# Side-Chain Edits to a Minibinder Against a LytTR Family Regulator

The target is a LytTR family transcriptional regulator from Lacihabitans.

Target sequence: MALKNLHIIRNIELDPEDILMFESDVNYSLIWLQNGRKLTVAKTLKQISEIVKDAPFVRVNRQVMLNAFHVKCLGDNTNKQTVELNNGVKITFSRRRAADAQNYIQKYLIN

Starting binder sequence: MNYEEFLDILTKKINEAIKKDKDKIKDKSLQFYGEIDEDNPDLSFEEQVEKNLKFLEHIFKKDPEYFEKLKKIFLDIAKEYA

Computed backbone of the complex, before any changes:
């Protein structure tokens, strides 16, 4: 079954599969889409997390909540505290969140 | 006045200007979607308008000269619906 469309932006439905991550920007958030577009929304990551709670988004640091479906890999040979998304973007886990976020993401990785 | 109608018109006109001016904008991928602050239901019409203007300013924080053009469009629309 497909995930339900998300109502993060007024009058706009977003497919959770199209969203790579949310990035905090002061009192606003930036939505990174797979097609390279970035949309700014007047909601915090906390507010967005309630809207997207049934989709596989996970907070990885203070500034980023990413879509586990779009993770390419965890870490590399030299730094296990990073995650790479399918678009090549690399995000560093906060130390406090690293273990829980990695365990969450691991559930969605395909070997 | 119907604030949702104001927001729909505002969002349309601002994004039309951005699209028309794409060669003049430092970041042509930017878009504006007017919002209602539902977490602060006590806000007046004027306060909601001011929050959306600050939101637009934030979106264009790296291009303040272009923001001034959008601000004029924003305020002209707000006068019509005040």
């Amino acid at each position: 079954m497909a995930l339900k469309n998300l109502h993060i932006i007024r009058n706009i439905e977003l497919d959770p599969e199209d969203i790579l991550m949310f990035e905090s920007d002061v009192n606003y958030s930036l939505i990174w889409l797979q097609n390279g577009r970035k949309l700014t929304v007047a909601k915090t990551l906390k507010q967005i997390s309630e809207i997207v709670k049934d989709a596989p988004f996970v907070r990885v640091n203070r500034q980023v909540m990413l879509n586990a479906f779009h993770v390419k890999c965890l870490g590399d040979n030299t730094n296990k505290q990073t995650v790479e998304l399918n678009n090549g973007v690399k995000i560093t886990f906060s130390r406090r969140r690293a273990a829980d976020a990695q365990n969450y993401i691991q559930k969605y990785l395909i070997n | 006045m119907n604030y949702e109608e104001f927001l729909d018109i505002l969002t349309k006109k601002i994004n039309e200007a951005i699209k028309k001016d794409k060669d003049k904008i430092k970041d042509k991928s930017l878009q504006f979607y007017g919002e209602i602050d539902e977490d602060n239901p006590d806000l007046s019409f004027e306060e909601q308008v001011e929050k959306n203007l600050k939101f637009l300013e934030h979106i264009f924080k790296k291009d303040p000269e272009y923001f001034e053009k959008l601000k004029k469009i924003f305020l002209d629309i707000a006068k019509e619906y005040a």

All structures and changes in binding described here are computed predictions, not measurements.

## Step 1: Y33L and E35V

The starting design serves as the first template. In a binder loop, Y33 rests against target I9 and I12, while E35 hydrogen-bonds to the backbone of target R10, touches A42 and forms a salt bridge with K43. With Y33L and E35V introduced, predicted affinity falls sharply, and the template stands. No reliable bound structure emerges. Valine cannot make the polar contacts of glutamate, a plausible cause, although the edits are not separated here.

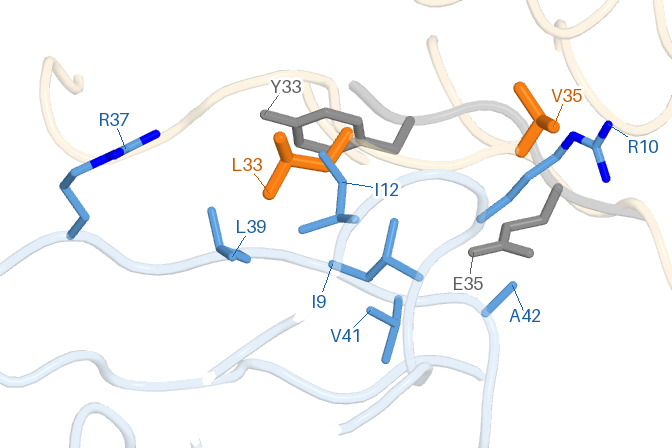
Y33L and E35V, with old side chains in gray and new ones in orange, beside target I9, R10, I12 and A42 in blue. Throughout, dashed lines are the polar contacts of just the one model drawn; some don't hold up in repeat predictions, and the text doesn't count them.

## Step 2: E4W

E4, in the binder's first helix, makes a backbone hydrogen bond with target R10. When E4W is put into the binder, modelled affinity falls, and the edit is dropped. The variant cannot be placed on the target with confidence. A backbone bond need not depend on the side chain, so the cost may lie in added bulk or lost negative charge near the arginine.

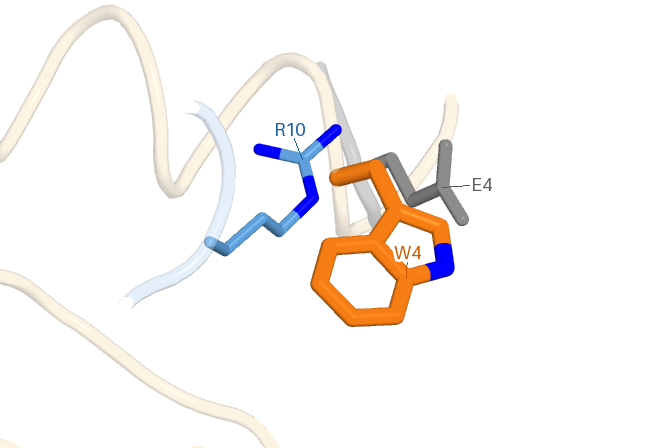
E4W beside target R10.

## Step 3: S29V and F55K

Binder loop residue S29 only grazes target K38, whereas F55, in the second helix, lies against target Y28, T40, V41 and A42. Taken as a whole, the S29V and F55K variant is expected to bind far less tightly than the template, and is set aside. Its position on the target is uncertain. A charged lysine probably suits this largely nonpolar patch poorly, though S29V may contribute.

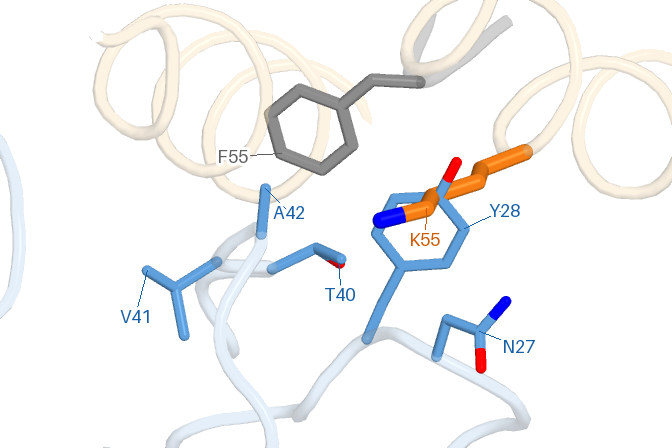
F55K, overlaid on the template's pose, near target Y28, T40, V41 and A42.

## Step 4: D8W and I36D

D8, in the binder's first helix, forms a salt bridge with target R10 and a hydrogen bond with N11; binder loop residue I36 brushes the same arginine. D8W and I36D, applied together, yield a much looser predicted binder and are discarded. No dependable complex is found. Losing the aspartate's polar contacts is one possible explanation, but either edit could be responsible.

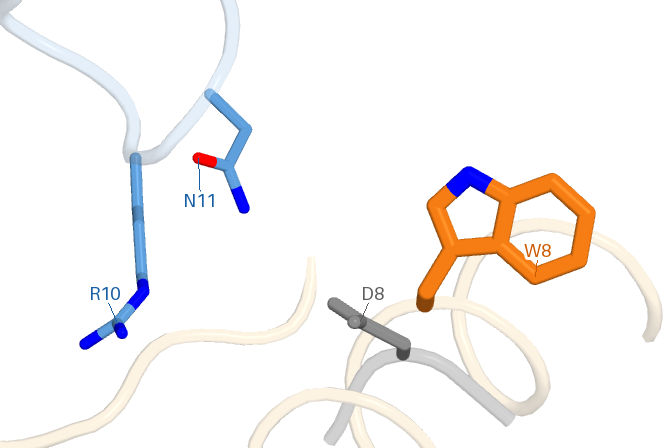
D8W beside target R10 and N11.

## Step 5: F55L

F55L places a smaller, aliphatic side chain where the binder's second helix meets target Y28, T40, V41 and A42. With this edit introduced, computed affinity rises, and the variant becomes the template.

L55 retains contact with target Y28 and T40. Binder S29 and Q31 gain backbone-to-backbone hydrogen bonds with target K38, and binder Y33 reaches target L39, while the bond from binder E4 to target R10 and the salt bridge from binder E35 to target K43 disappear. Leucine may preserve hydrophobic packing while letting the loop settle along the target strand.

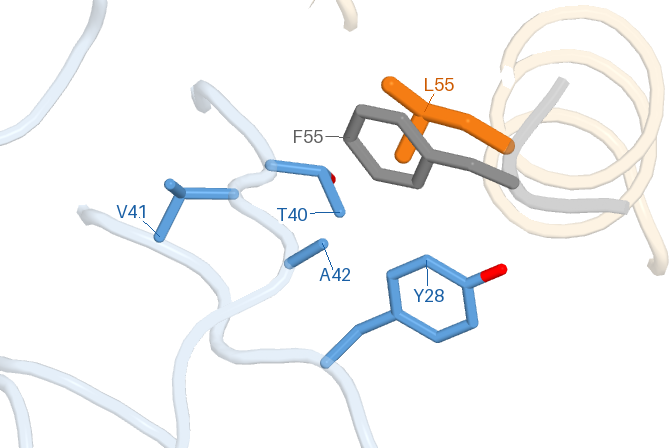
F55L among target Y28, T40, V41 and A42.

## Step 6: E35K

In the new template, binder loop residue E35 touches target V41 and hydrogen-bonds to the backbone of A42. When E35K is put into the binder, predicted affinity drops steeply, so the edit is rejected. The bound arrangement is unresolved. Lysine's side chain cannot accept a hydrogen bond, and its charge is probably unwelcome near target R10 and K43.

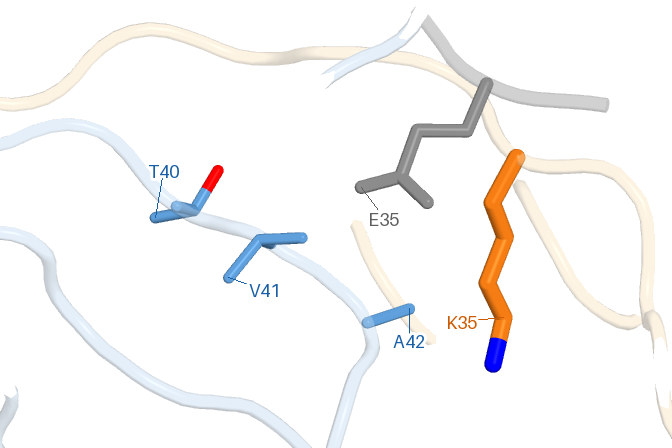
E35K beside target T40, V41 and A42.

## Step 7: Y33F and E35W

In the binder loop, Y33 lies against target I9, I12 and L39, and E35 meets target V41 and the backbone of A42. The variant carrying Y33F and E35W is expected to bind far less tightly than the template, which is retained. No trustworthy contacts can be assigned. Phenylalanine removes only a hydroxyl, so the bulky tryptophan is the likelier cause, although neither edit is isolated.

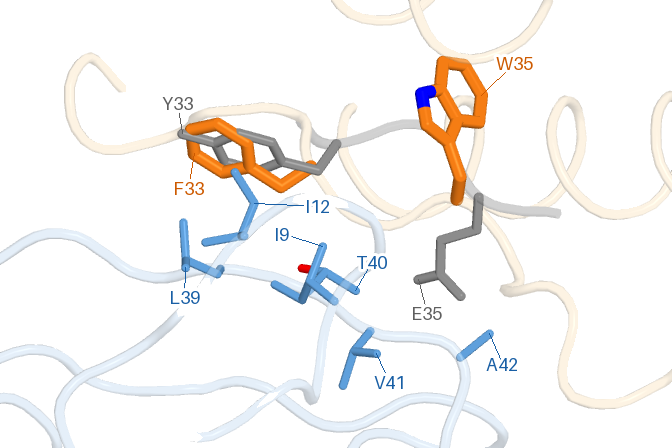
Y33F and E35W near target I9, I12, L39, V41 and A42.

## Step 8: Y33P, K54E and I59K

Binder Y33 covers target I9, I12 and L39; on the binder's second helix, K54 skims target Y28 and I59 rests on target T40. Y33P, K54E and I59K, applied together, yield a far looser binder in the prediction, and the variant is dropped. It finds no convincing placement. Proline may distort the loop, and lysine at position 59 may disrupt nonpolar packing, but their shares are unknown.

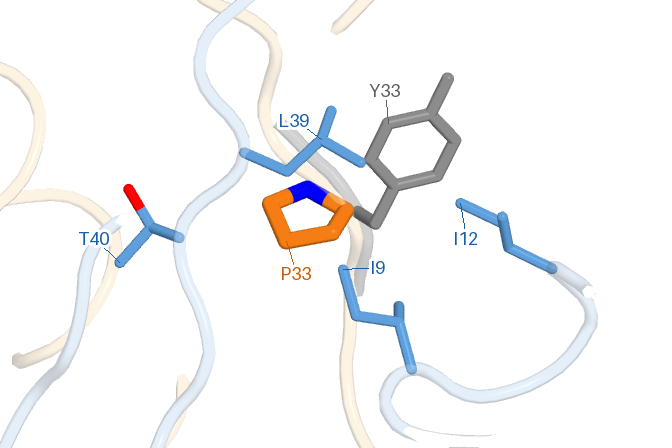
Y33P near target I9, I12, L39 and T40.

## Step 9: S29T, I36E and I59H

Binder S29 touches target K38 and pairs with its backbone. Further along the loop, I36 leans on target R10, while helical I59 contacts target T40. With S29T, I36E and I59H introduced, modelled affinity falls greatly, leaving the template unchanged. The complex is too uncertain to interpret. Replacing both isoleucines with polar residues plausibly removes useful packing, though threonine could also disturb the backbone pairing.

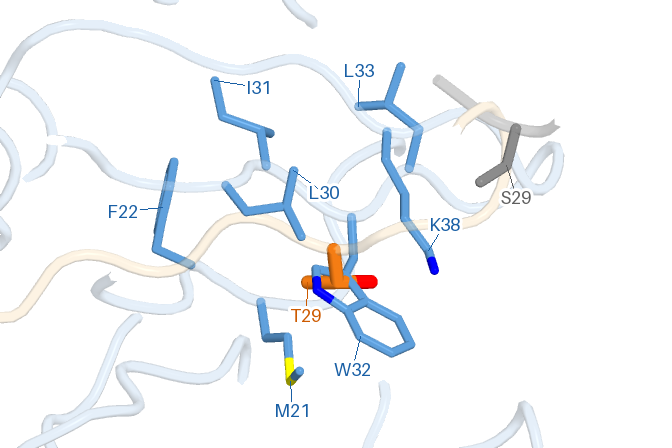
S29T, overlaid on the template's pose, with target residues including M21, F22, W32 and K38.

## Step 10: Y33L

Y33L now appears on its own, replacing the binder loop's aromatic ring against target I9, I12 and L39. When it is put into the binder, computed affinity falls, and the template keeps its tyrosine. L33 touches the same target residues, and binder G34 gains a backbone hydrogen bond with target R10. These contacts do not explain the decline.

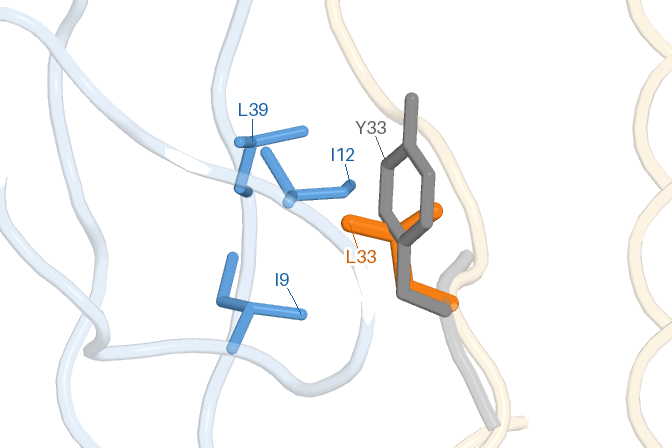
Y33L beside target I9, I12 and L39.

## Step 11: K28P and K54E

Binder K28, in the loop, has no lasting contact with the target, and helical K54 only skims target Y28. Taken as a whole, the K28P and K54E variant is expected to bind more tightly than the template, and replaces it.

Neither new residue gains a contact, although binder G34 forms a backbone hydrogen bond with target R10. That bond also appears in step 10, so it is insufficient as an explanation. Proline may stiffen the loop, or a more negative binder may better complement the target's basic residues.

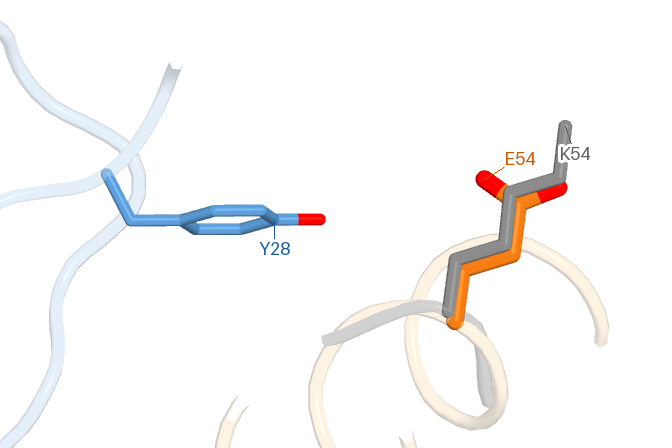
K54E near target Y28.

## Step 12: L55Y

L55, in the binder's second helix, sits against target Y28 and T40. L55Y, applied to this binder, yields a much looser predicted complex and is not kept. No binding geometry is well supported. Since leucine also outperforms phenylalanine, and the lysine-containing variant fares badly, the site appears to prefer a nonpolar side chain of moderate size.

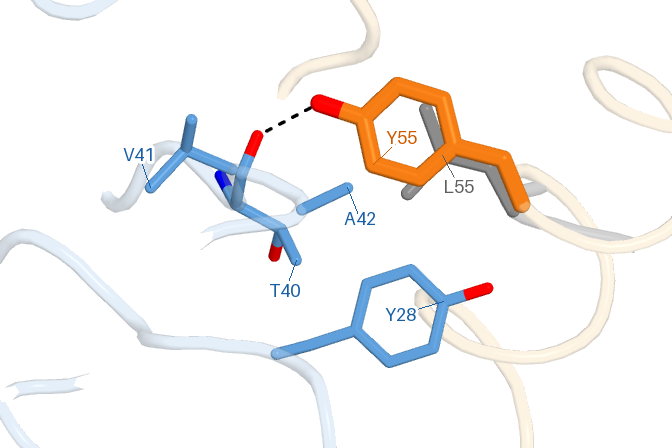
L55Y among target Y28, T40, V41 and A42.

## Step 13: Q31I and E35Q

In the binder loop, Q31 lies against target R37 and L39 and pairs with the backbone of K38. Binder E35 now only grazes target R10, T40, V41 and A42. With Q31I and E35Q introduced, predicted affinity rises, and both enter the template.

I31 keeps its predecessor's contacts, while Q35 packs against target I9 and V41 and hydrogen-bonds to the backbones of T40 and A42. Binder S29 gains a backbone hydrogen bond with target R37, binder E38 a salt bridge with target K43, and binder D39 a hydrogen bond with target Q47. Binder Y33 and G34 lose their contacts with target L39 and R10, respectively. Glutamine both donates and accepts hydrogen bonds, which may suit exposed backbone, while isoleucine favors an extended chain; either could account for the gain.

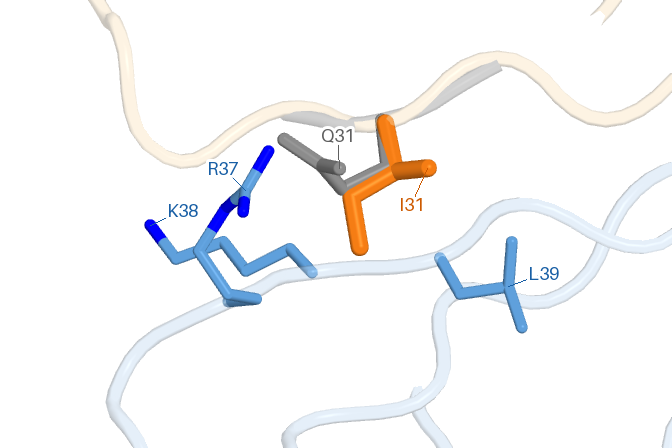
Q31I beside target R37, K38 and L39.

## Step 14: S29W and D39N

Binder loop residue S29 makes backbone hydrogen bonds with target R37 and K38, and binder D39 hydrogen-bonds to Q47 in a target helix. When S29W and D39N are put into the binder, modelled affinity falls sharply, and neither is retained. W29 keeps the bond to target K38 and lies against G36 and R37. However, N39 has no stable partner, and binder E38 loses its salt bridge to target K43. The new packing may fail to offset these polar losses.

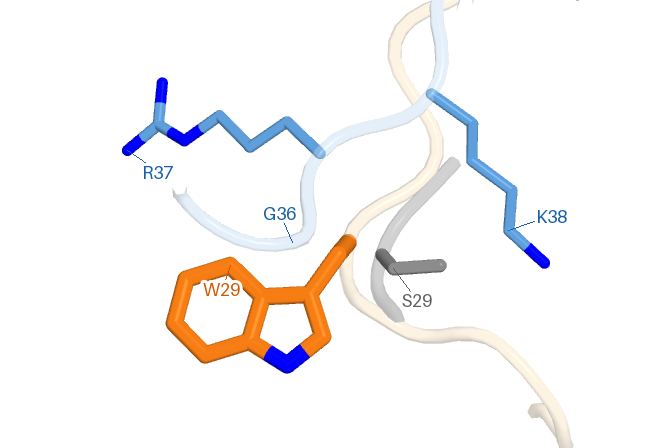
S29W beside target G36, R37 and K38.

## Step 15: I36V and E38I

In the binder loop, I36 rests on target R10 and E38 pairs with the charge of target K43. The I36V and E38I variant is expected to bind far less tightly than the template, and is discarded. Neither replacement stays in contact with the target. Binder Y33 regains target L39, but binder S29 loses its bond to target R37. The lost salt bridge, the lost packing or both probably underlie the decline.

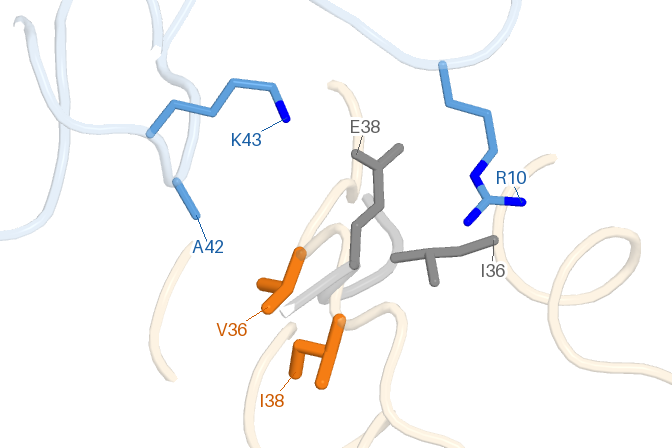
E38I and I36V near target R10, A42 and K43.

## Step 16: Y3L, Y33L and L75E

Y3 and L75, in the binder's first and third helices, make no persistent target contact, while loop residue Y33 touches target I9 and I12. Y3L, Y33L and L75E, applied together, yield a tighter predicted binder, which becomes the template.

L33 contacts target L39 as well as I9 and I12. Yet Y33L alone is unfavorable in step 10, so it cannot simply take the credit. The edited loop may now accommodate leucine better, or the helix edits may act indirectly through the binder's fold or charge.

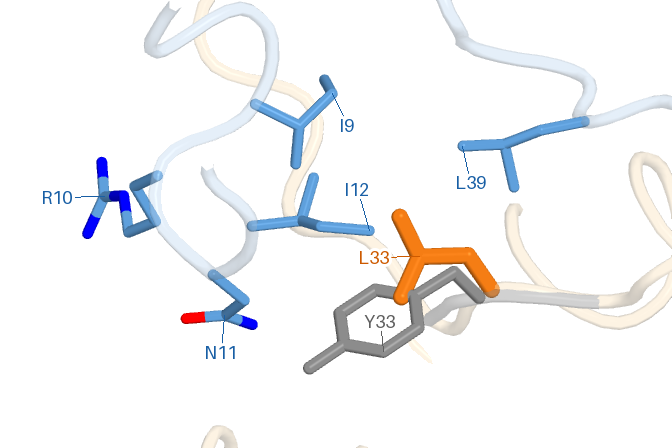
Y33L among target I9, R10, N11, I12 and L39.

## Step 17: D27V, L30R and H58E

In the binder loop, D27 forms a salt bridge with target K38, while L30 touches that lysine and makes a backbone hydrogen bond with target R37. H58, in the binder's second helix, hydrogen-bonds to target D25 and lies against D25, V26 and Y28. With D27V, L30R and H58E introduced, computed affinity falls steeply, and the template stands. No credible complex results. Charge offers a likely reason: target K38 loses an acidic partner and gains a basic neighbor, while target D25 would face another carboxylate.

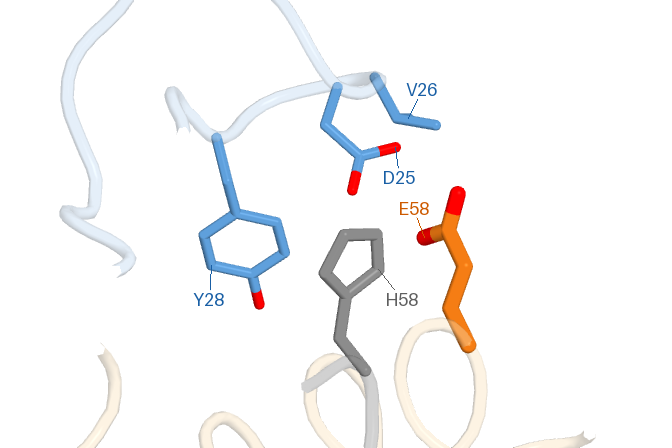
H58E, overlaid on the template's pose, near target D25, V26 and Y28.

## Step 18: D39Q, D63Y and A78V

Binder D39 hydrogen-bonds to target Q47, whereas D63, in a later binder loop, and A78, in the third helix, have no lasting target contact. When D39Q, D63Y and A78V are put into the binder, predicted affinity falls greatly, and the variant is rejected. Its placement is unreliable. As in step 14, removing the charge at position 39 may matter, though the other edits could perturb the fold.

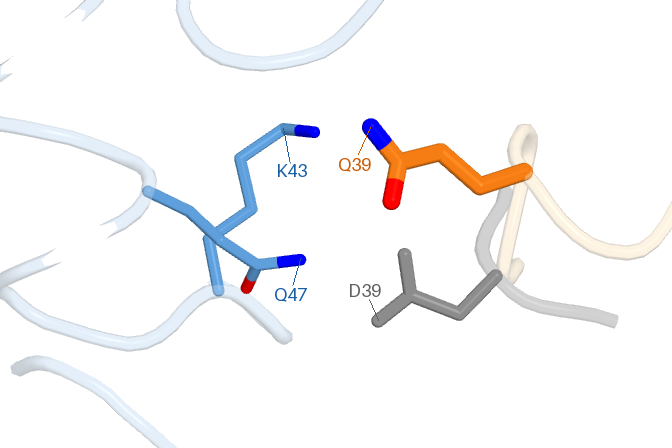
D39Q, overlaid on the template's pose, near target K43 and Q47.

## The final design and the target's preferences

The best design is the template from step 16, carrying Y3L, K28P, Q31I, Y33L, E35Q, K54E, F55L and L75E. It is predicted to bind far better than the starting design, and its interface is modelled with confidence.

Final binder sequence: MNLEEFLDILTKKINEAIKKDKDKIKDPSLIFLGQIDEDNPDLSFEEQVEKNLELLEHIFKKDPEYFEKLKKIFEDIAKEYA

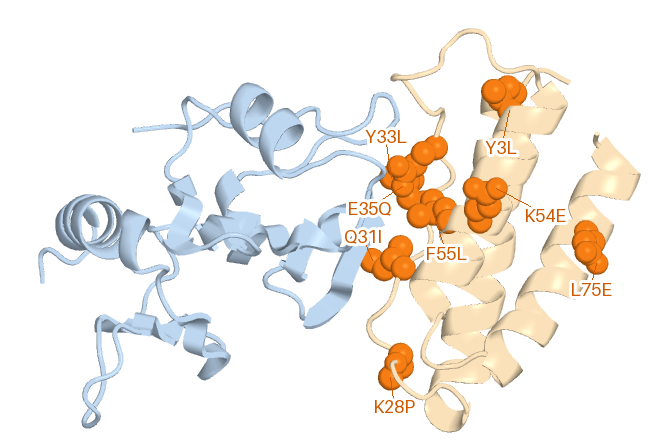
The whole final complex, with the target in pale blue, the binder in pale orange and side chains that differ from the start as orange spheres.

The predictions favor a binder loop that runs along the target strand, with positions 29 and 31 pairing with the backbone of target K38. Nonpolar I31 and L33 between them cover target I9, I12 and L39, although the choice of leucine or tyrosine at position 33 seems to depend on context. At position 35, a neutral amide appears well suited to the backbone of target T40 and A42.

Around this center, the favored design places acidic residues opposite basic or polar ones: binder E4, D27, E38 and D39 meet target R10, K38, K43 and Q47, respectively. On the second helix, it uses aliphatic L55 and I59 over the patch formed by target Y28 and T40, with binder H58 and K61 facing target D25.

Single edits argue against aromatic rings at binder position 55, lysine at 35 and tryptophan at 4. Combined edits suggest, less directly, avoiding the loss of acids at 8, 27, 38 and 39, replacement of the isoleucines at 36 and 59, and new charges that face like charges on the target.